# Self-study: a minibinder against ribosomal protein uL18

The target is the large ribosomal subunit protein uL18 from the Patescibacteria group.

Target sequence: MTTKMNKRINSQRRAKRNRAKLELEWTDRPRLSVFISNNHVYGQIIDDKKGVTLVSANDKEIEKTGGKNIEISQKVGELLGQKAKDKKINSVVFDRGAKRYHGRVKALAEGARKELSF

Starting binder sequence: DELDDLIAEAFKIMAELGEANGGDDRDTRRKVVRKAIKALRKLSRFKNNKKKKDDDDDDVIDRFTRNIEIQARAILASDD

Modelled complex:
Amino acid sequence: MTTKMNKRINSQRRAKRNRAKLELEWTDRPRLSVFISNNHVYGQIIDDKKGVTLVSANDKEIEKTGGKNIEISQKVGELLGQKAKDKKINSVVFDRGAKRYHGRVKALAEGARKELSF
Amino acid sequence: DELDDLIAEAFKIMAELGEANGGDDRDTRRKVVRKAIKALRKLSRFKNNKKKKDDDDDDVIDRFTRNIEIQARAILASDD
């Protein structure tokens, strides 16, 4: 009930595309973006205001010592968190895109949580 | 699959753009920008030629595209 009213108000106030863009620009924290394809896992921490990638990590950077996809994803998250710590990034917004929070997405996030707050 | 390969290439180009943006060699920066433009064309072609629409794939393509464009533009502006 209230959710429908809030959506209507948001779309009524301003051009939705401009307001959604501005709302993204309101966050002061970098965005941890995760992309998972069939065979690969990618993570990057992006400063949306400057338009640059601050740190990045992927499964090709992980040692090939027989890990499963979930374990590799967790190690990618851990590597991403370590690189973020080296750049003094402590807090991010987690952006899983359209993926659900489970499996490899969750594993990467939990690995990154060792060094990052989100 | 073809999207996996394109995203791997795009990810590598973003790392090269970050290194080039921090470097002093103008020729290196221009070469990486040219690679970035080629990667952008590949991403656009793949998105336009897909037989099925997948909002997850489109979202990832659009995110990489935007980041590559912004970083490449920042390099070109610093050269001027």
């Amino acid at each position: 009930m209230t959710t429908k009213m809030n959506k209507r108000i948001n779309s009524q106030r301003r051009a939705k595309r401009n307001r959604a863009k501005l709302e993204l620009e309101w966050t002061d924290r970098p965005r941890l973006s995760v992309f998972i394809s069939n065979n690969h896992v990618y993570g990057q921490i992006i400063d949306d205001k400057k338009g640059v990638t601050l740190v990045s990590a992927n499964d090709k950077e992980i040692e090939k010592t027989g890990g499963k996809n979930i374990e590799i994803s967790q190690k990618v998250g851990e590597l991403l968190g370590q690189k973020a710590k080296d750049k003094k990034i402590n807090s991010v917004v987690f952006d899983r895109g359209a993926k659900r929070y489970h499996g490899r997405v969750k594993a990467l996030a939990e690995g990154a949580r060792k060094e990052l707050s989100f | 699959d073809e999207l996996d390969d394109l995203i791997a290439e795009a990810f590598k180009i973003m790392a090269e753009l970050g290194e080039a943006n921090g470097g002093d060699d103008r020729d290196t920066r221009r070469k990486v920008v040219r690679k970035a433009i080629k990667a952008l064309r590949k991403l656009s072609r793949f998105k336009n030629n897909k037989k099925k629409k997948d909002d997850d794939d489109d979202d990832v393509i659009d995110r990489f595209t935007r980041n590559i464009e912004i970083q490449a533009r920042a390099i070109l502006a610093s050269d001027d």

Every structure, contact and change in binding below is computed, taken from how a structure prediction model scores the interface, and none is measured.

## The far end of the third helix

Candidate 1. Is the mutation Gln71 to Thr predicted to leave binding unchanged? Residue 71 is on the binder's third helix. The baseline here is the starting design, which the model cannot place reliably on the target, so no contact can be credited to Gln71.

Result: Yes, binding is predicted to stay about the same. Thr71 has no dependable placement either. Without a trustworthy pose, the contacts cannot say why one polar side chain does no better than another. The starting design remains the baseline.

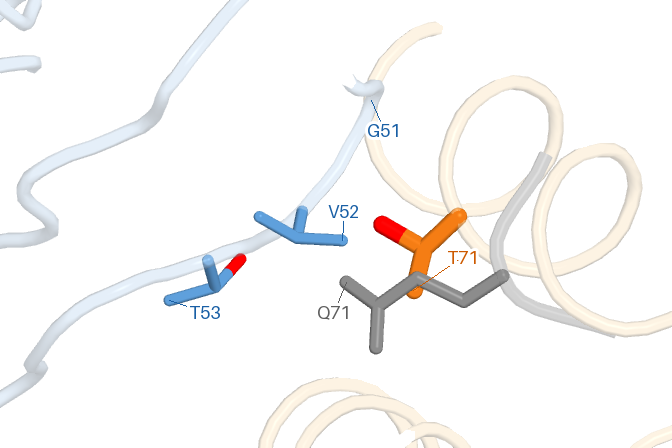
Close-up of Gln71 to Thr, with the old side chain in gray, the new one in orange and target residues Gly51, Val52 and Thr53 in blue. Throughout, dashed lines are the polar contacts of just the one model drawn; the text goes by what most predictions agree on, which may be fewer bonds.

## The two helices facing the target's strands

Candidate 2. Can you please tell me, is the variant with Ile7 to Phe, Ala15 to Thr and Phe64 to Met predicted to be better, worse or the same as the baseline for binding the target? Residues 7 and 15 are on the first helix and 64 is on the third. None has a reliable contact beforehand.

Result: Better, by prediction. A usable pose now appears. Phe7 packs against the target's Ser37 and Tyr42, Met64 packs against its Phe35, and Thr15 makes only slight contact with Ser56. Large nonpolar side chains probably suit this partly aromatic surface, but the three mutations came together and cannot be ranked. All three are carried forward in the new baseline.

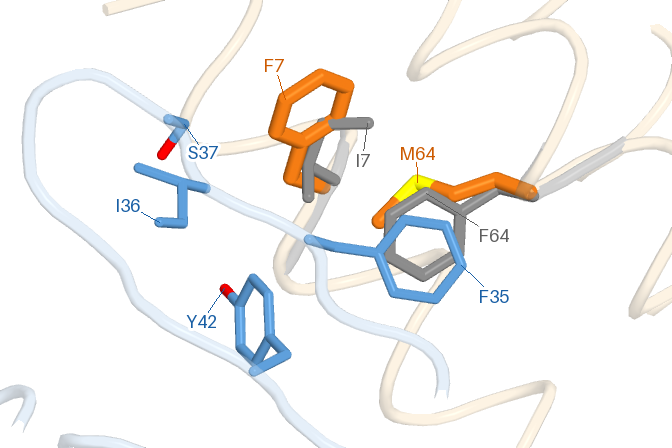
Close-up of Ile7 to Phe and Phe64 to Met, with the old binder laid onto the new pose and target residues Phe35, Ile36, Ser37 and Tyr42 shown.

## The middle of the third helix

Candidate 3. For my report I need a short answer, if you would be so kind: what is the expected effect of Asn67 to Thr on binding? In the baseline, Asn67 hydrogen-bonds to the target's Arg31, Ser33 and Gln44, and packs against Ile46.

Result: Expected to diminish binding. The variant loses its reliable pose, so Thr67 has no contacts to report. A likely reason is that threonine lacks the amide group of asparagine and cannot serve as many polar partners. The baseline keeps Asn67.

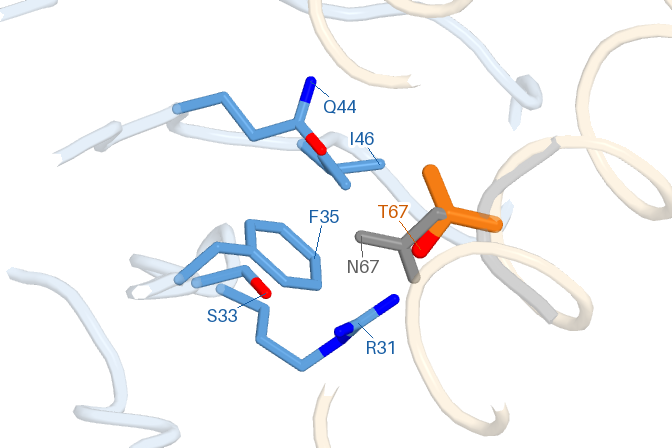
Close-up of Asn67 to Thr, with the variant laid onto the earlier design's pose and target residues Arg31, Ser33, Phe35, Gln44 and Ile46 shown.

Candidate 4. Does Gln71 to Asp leave predicted binding unchanged? With the binder now placed, Gln71 packs against the target's Gly51 and hydrogen-bonds to both the backbone and the side chain of Thr53.

Result: No, predicted binding goes up, by a large margin. Asp71 keeps both hydrogen bonds to Thr53 and packs against that residue instead of Gly51. Elsewhere, Asp1 gains a hydrogen bond to the target's Asn38, and the backbone of Thr15 gains one to Tyr42, while Asn21 loses its contacts with Gly51 and Val52. The shorter, charged side chain may suit Thr53 better, though the local change looks small for so large a gain. Asp71 joins the baseline.

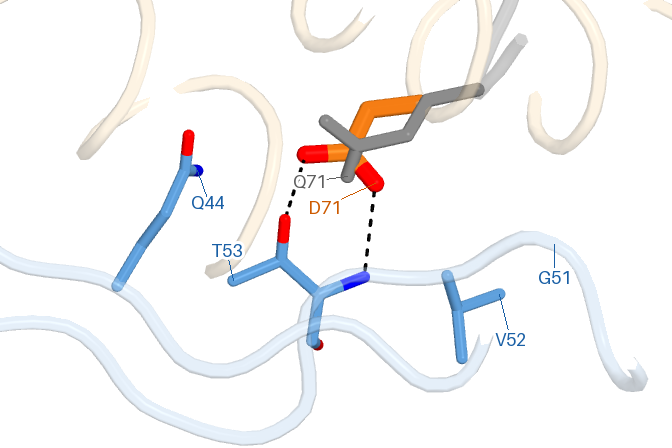
Close-up of Gln71 to Asp, with target residues Gln44, Gly51, Val52 and Thr53 shown.

Candidate 5. Can you please tell me, is the variant with Arg66 to Gln, Asn67 to Gln and Asp71 to Lys predicted to be better, worse or the same as the baseline? Arg66 sits near the target's Arg31, a like charge. Asn67 hydrogen-bonds to Arg31, Ser33 and Gln44, and Asp71 holds Thr53.

Result: Worse, and by a wide margin in the prediction. No reliable pose survives, so the new side chains cannot be assigned contacts. Replacing aspartate with a longer, positively charged lysine probably costs the Thr53 contacts, but the share of each mutation is unknown. The baseline is unchanged.

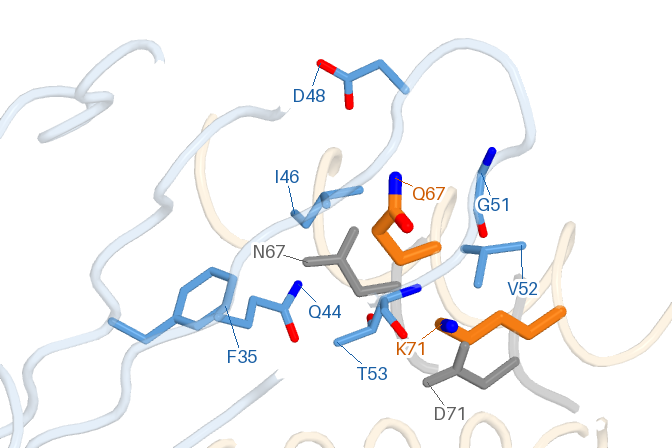
Close-up of Asn67 to Gln and Asp71 to Lys, with target residues Phe35, Gln44, Ile46, Asp48, Gly51, Val52 and Thr53 shown.

Candidate 6. For my report I need a short answer, if you would be so kind: what is the expected effect of Arg63 to Trp on binding? Arg63 forms a salt bridge with the target's Asp95, hydrogen-bonds to the backbone of Val34 and Asp95, and packs against Phe35 and Gly97.

Result: Expected to diminish binding severely. The model no longer finds a dependable pose. Tryptophan is aromatic and could in principle stack on Phe35, but it carries no positive charge to pair with Asp95, which is the likely problem. Arg63 stays in the baseline.

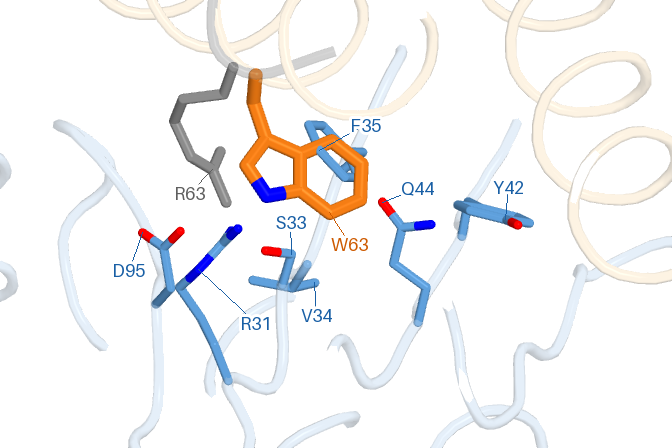
Close-up of Arg63 to Trp, with the variant laid onto the earlier design's pose and target residues Arg31, Ser33, Val34, Phe35, Tyr42, Gln44 and Asp95 shown.

## Positions on both helices

Candidate 7. Do Ala8 to Glu, Phe11 to Met and Asp71 to Asn together leave predicted binding unchanged? On the first helix, Ala8 packs against the target's His40, and Phe11 against Phe35, His40, Val41 and Tyr42. On the third, Asp71 hydrogen-bonds to Thr53's backbone and side chain.

Result: No, predicted binding goes down, and far down. Glu8 gains a salt bridge with the target's Lys60, and Phe7 packs more widely. Against that, Met11 keeps only His40 and Tyr42, Asn71 keeps only the bond to Thr53's side chain, and Asp4 loses its bond to Asn38's backbone. The lost aromatic ring at 11 may matter, but the mutations cannot be separated. The baseline stands.

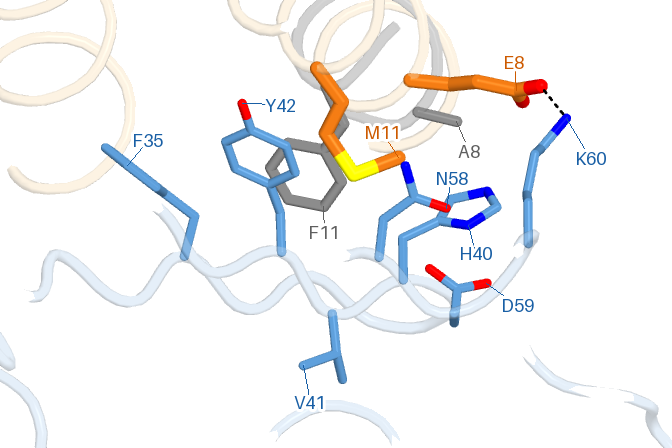
Close-up of Phe11 to Met and Ala8 to Glu, with target residues Phe35, His40, Val41, Tyr42, Asn58, Asp59 and Lys60 shown.

Candidate 8. Can you please tell me, is the variant with Arg63 to Phe, Asn67 to Trp and Ala74 to Phe predicted to be better, worse or the same as the baseline? All three positions are on the third helix. Arg63 pairs with the target's Asp95, Asn67 hydrogen-bonds to Arg31, Ser33 and Gln44, and Ala74 lightly meets Gly51 and Val52.

Result: Worse, by a large predicted margin. The reliable pose is gone, and no new contacts can be read. Bulky aromatics here replace one charged and one polar side chain whose partners are themselves charged or polar, a probable mismatch. The effect of Phe74 alone remains unknown. The baseline does not change.

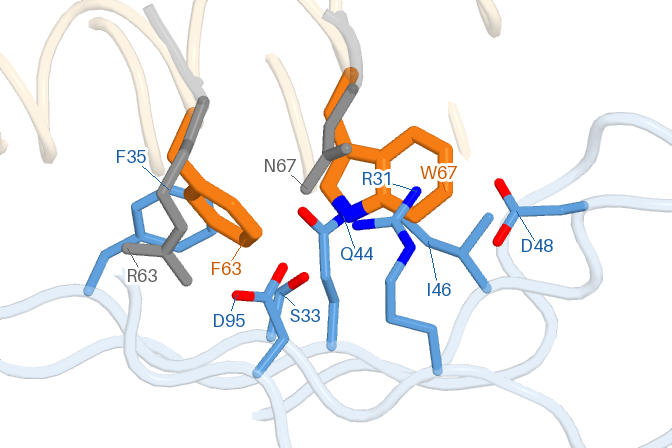
Close-up of Asn67 to Trp and Arg63 to Phe, with the variant laid onto the earlier design's pose and target residues Arg31, Ser33, Phe35, Gln44, Ile46, Asp48 and Asp95 shown.

## The first helix

Candidate 9. For my report I need a short answer, if you would be so kind: what is the expected effect of Asn21 to Asp on binding? Asn21, at the end of the first helix, makes only slight contact with the target's Val52.

Result: Expected to diminish binding strongly. Asp21 touches Val52 just as lightly, and the one listed loss is the hydrogen bond from Thr15's backbone to Tyr42. A negative charge beside a nonpolar valine may be unwelcome, but the contacts do not account for so large a drop. Asn21 is retained.

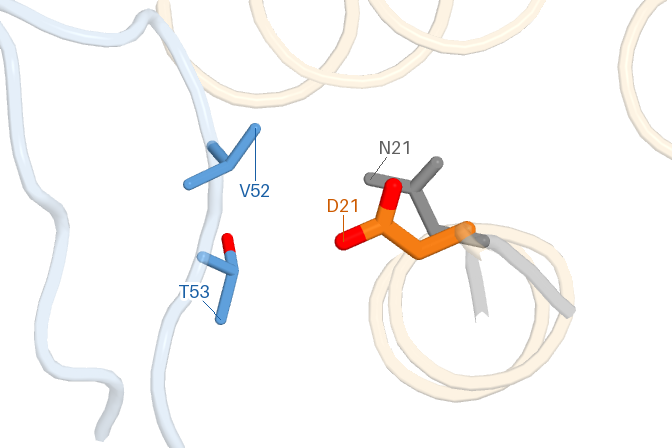
Close-up of Asn21 to Asp, with target residues Val52 and Thr53 shown.

Candidate 10. Does Ala8 to Gly leave predicted binding unchanged? Ala8 packs its small side chain against the target's His40.

Result: No, predicted binding goes down. Gly8 has only faint contact with His40 and Lys60. Thr15 swaps its backbone hydrogen bond to Tyr42 for a side-chain bond to Asn58. Glycine has no side chain to fill the space by His40, which plausibly explains the loss. Ala8 stays.

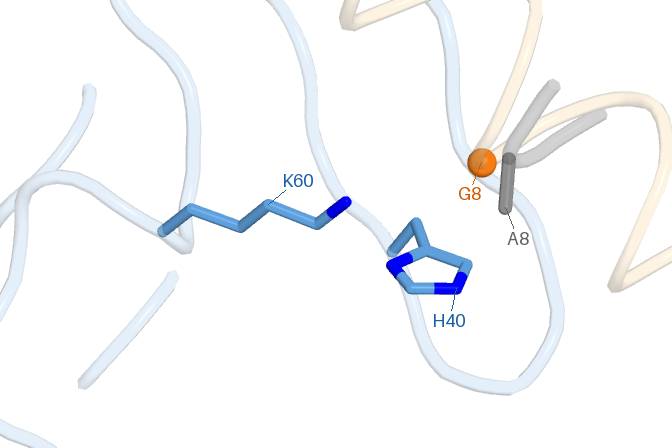
Close-up of Ala8 to Gly, with target residues His40 and Lys60 shown.

## Across the helices and into the loop

Candidate 11. Can you please tell me, is the variant with Phe7 to Trp, Arg63 to Tyr and Arg66 to Glu predicted to be better, worse or the same as the baseline? Phe7 packs against the target's Ser37, Arg63 pairs with Asp95, and Arg66 lies near the like-charged Arg31.

Result: Worse, and predicted to be far worse. No dependable pose remains. Glu66 would offer Arg31 an opposite charge, yet that does not rescue the design. The loss of positive charge at 63 is a likely contributor, though the three mutations are not isolated. The baseline is kept.

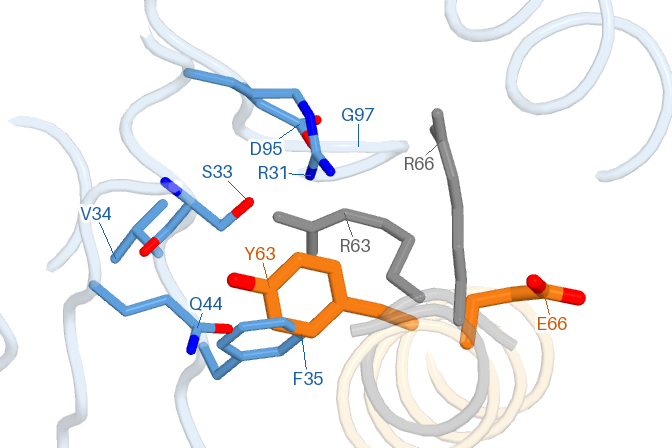
Close-up of Arg63 to Tyr and Arg66 to Glu, with the variant laid onto the earlier design's pose and target residues Arg31, Ser33, Val34, Phe35, Gln44, Asp95 and Gly97 shown.

Candidate 12. For my report I need a short answer, if you would be so kind: what is the expected effect of Lys53 to Pro, Asp59 to Met and Val60 to Ile on binding? Lys53, in the loop before the third helix, lies near the target's like-charged Arg8. On that helix, Asp59 packs against Ala98 and hydrogen-bonds to its backbone, while Val60 lightly meets Phe35 and Lys99.

Result: Expected to diminish binding greatly. The pose becomes unreliable, leaving no new contacts to describe. Methionine cannot replace aspartate's hydrogen bond to Ala98, a possible cause, but the mutations were made together. None is adopted.

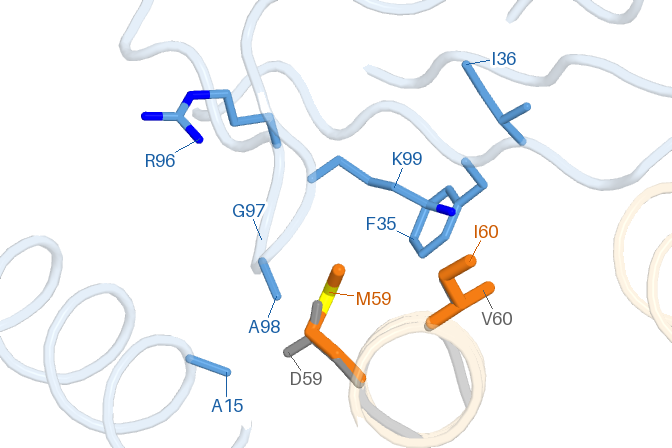
Close-up of Asp59 to Met and Val60 to Ile, with the variant laid onto the earlier design's pose and target residues Ala15, Phe35, Ile36, Arg96, Gly97, Ala98 and Lys99 shown.

Candidate 13. Is Asp55 to Asn predicted to leave binding unchanged? Asp55, in the same loop, forms a salt bridge with the target's Arg8 and packs against Arg8 and Ser11.

Result: Yes, about unchanged by prediction. Asn55 keeps no lasting contact with the target, as might be expected once the charge is removed. The interface apparently does not depend much on this salt bridge. With no gain, Asp55 stays in the baseline.

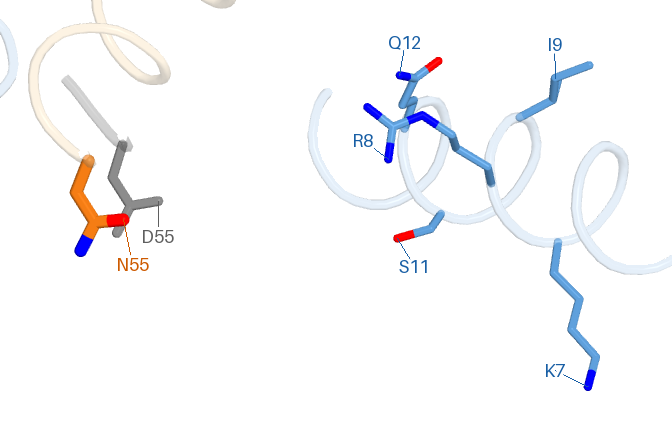
Close-up of Asp55 to Asn, with target residues Lys7, Arg8, Ile9, Ser11 and Gln12 shown.

## The first helix and the start of the third

Candidate 14. Can you please tell me, is the variant with Ala8 to Gln, Phe11 to Leu and Lys12 to Gly predicted to be better, worse or the same as the baseline? Ala8 packs against the target's His40, Phe11 against Phe35, His40, Val41 and Tyr42, and Lys12 brushes Asn58.

Result: Worse, with a large predicted drop. None of the three new residues holds a lasting contact, and Asp4 and Thr15 also lose hydrogen bonds, to Asn38 and Tyr42. Leucine is nonpolar but lacks the aromatic ring of phenylalanine, which may contribute. The mutations cannot be judged singly, and the baseline remains.

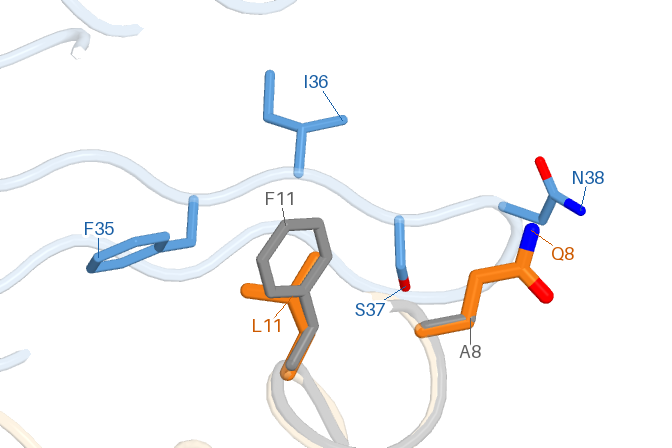
Close-up of Phe11 to Leu and Ala8 to Gln, with the old binder laid onto the new pose and target residues Phe35, Ile36, Ser37 and Asn38 shown.

Candidate 15. For my report I need a short answer, if you would be so kind: what is the expected effect of Asp56 to Gln on binding? Asp56, at the start of the third helix, lightly meets the target's Ser11 and Ala98.

Result: Expected to have essentially no effect. Gln56 gains a hydrogen bond to Lys99 but gives up aspartate's negative charge near a positively charged part of the target, which may offset it. Asp56 stays.

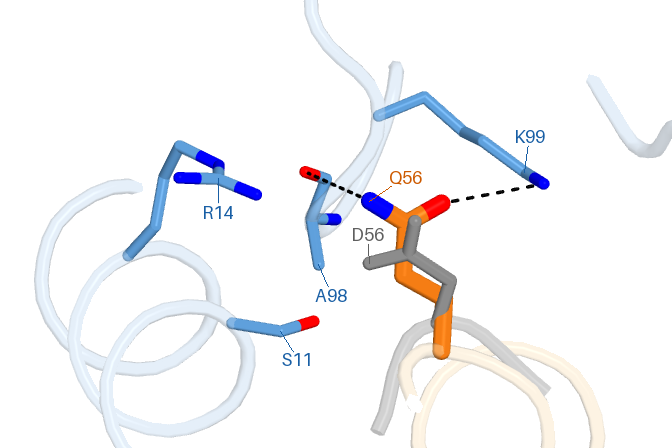
Close-up of Asp56 to Gln, with target residues Ser11, Arg14, Ala98 and Lys99 shown.

Candidate 16. Do Lys12 to Asp and Val60 to Thr together leave predicted binding unchanged? Lys12 brushes the target's Asn58, and Val60 lightly meets Phe35 and Lys99.

Result: No, predicted binding goes up. Asp12 hydrogen-bonds to Asn58 and forms a salt bridge with the target's Lys60, while Thr60 repeats valine's light contacts. Thr15's side chain gains a hydrogen bond to Tyr42, and Arg63 packs against Asp95 and Arg96. The opposite charge facing Lys60 is a plausible reason, but the pair was not separated. Both mutations enter the baseline.

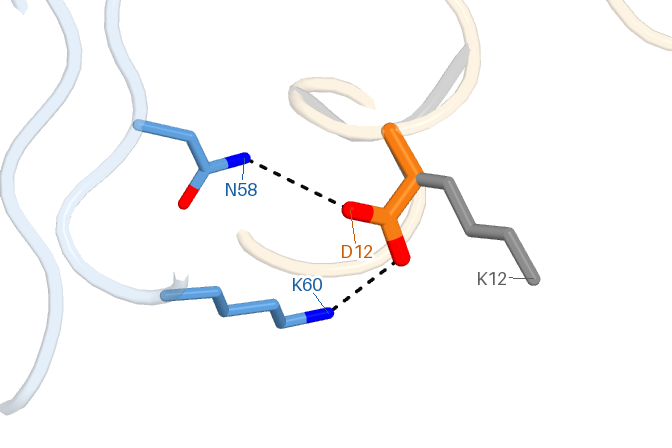
Close-up of Lys12 to Asp, with the old binder laid onto the new pose and target residues Asn58 and Lys60 shown.

Candidate 17. Can you please tell me, is the Gly18 to Val variant predicted to be better, worse or the same as the baseline for binding the target? Gly18, late in the first helix, only grazes the target's Thr53.

Result: Better, by prediction. Val18 packs against Thr53, and Phe11 gains packing on Val41 and a backbone hydrogen bond to Asn58. Thr15 trades its bonds to Tyr42 for one to Asn58. Valine's added nonpolar bulk probably fills space that glycine leaves empty. Val18 is carried forward.

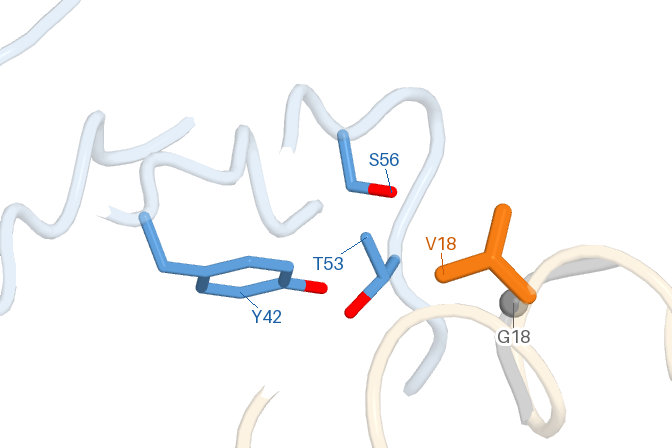
Close-up of Gly18 to Val, with the old binder laid onto the new pose and target residues Tyr42, Thr53 and Ser56 shown.

## The best design

The last baseline is the best overall, and is predicted to be far better than the start. It carries Phe7, Asp12, Thr15, Val18, Thr60, Met64 and Asp71.

Final binder sequence: DELDDLFAEAFDIMTELVEANGGDDRDTRRKVVRKAIKALRKLSRFKNNKKKKDDDDDDTIDRMTRNIEIDARAILASDD

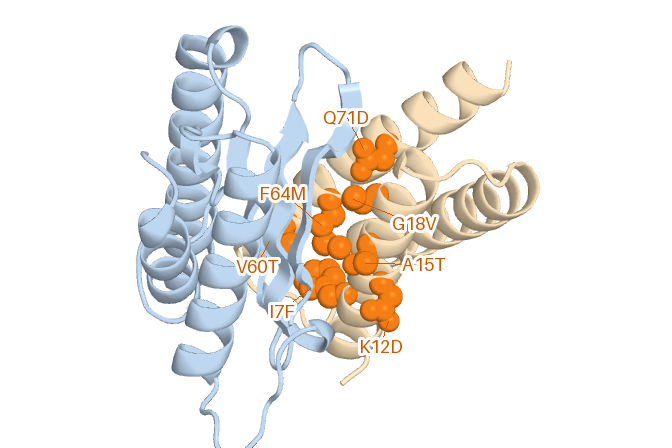
The whole final complex, with the target in pale blue, the binder in pale orange and the side chains that differ from the start as orange spheres.

## What this target wants from a binder

The predictions favor a third helix that stays polar where the target is polar. Position 63 wants arginine, to pair with Asp95: tryptophan alone fails badly, and phenylalanine and tyrosine sit in failing groups. Position 67 wants asparagine for Arg31, Ser33 and Gln44. Threonine alone is worse, and glutamine and tryptophan do no better in groups. Position 71 favors aspartate against Thr53; it clearly beats glutamine, while asparagine and lysine appear only in losing groups.

On the first helix, the predictions favor a small alanine at 8 beside His40 and, less certainly, phenylalanine at 11 against Phe35, Val41 and Tyr42. Valine at 18 is favored over glycine. Aspartate at 12 looks suited to Lys60, though its gain is shared with Thr60. Phe7 and Met64 also look useful, but they arrived together with Thr15.

Avoid trading Arg63 or Asn67 for bulky aromatics, and avoid aspartate at 21, even though the contacts there explain little. Positions 55 and 56 look tolerant of the single neutral replacements tried. Arg66, close to Arg31, remains an open question, because it was never changed alone.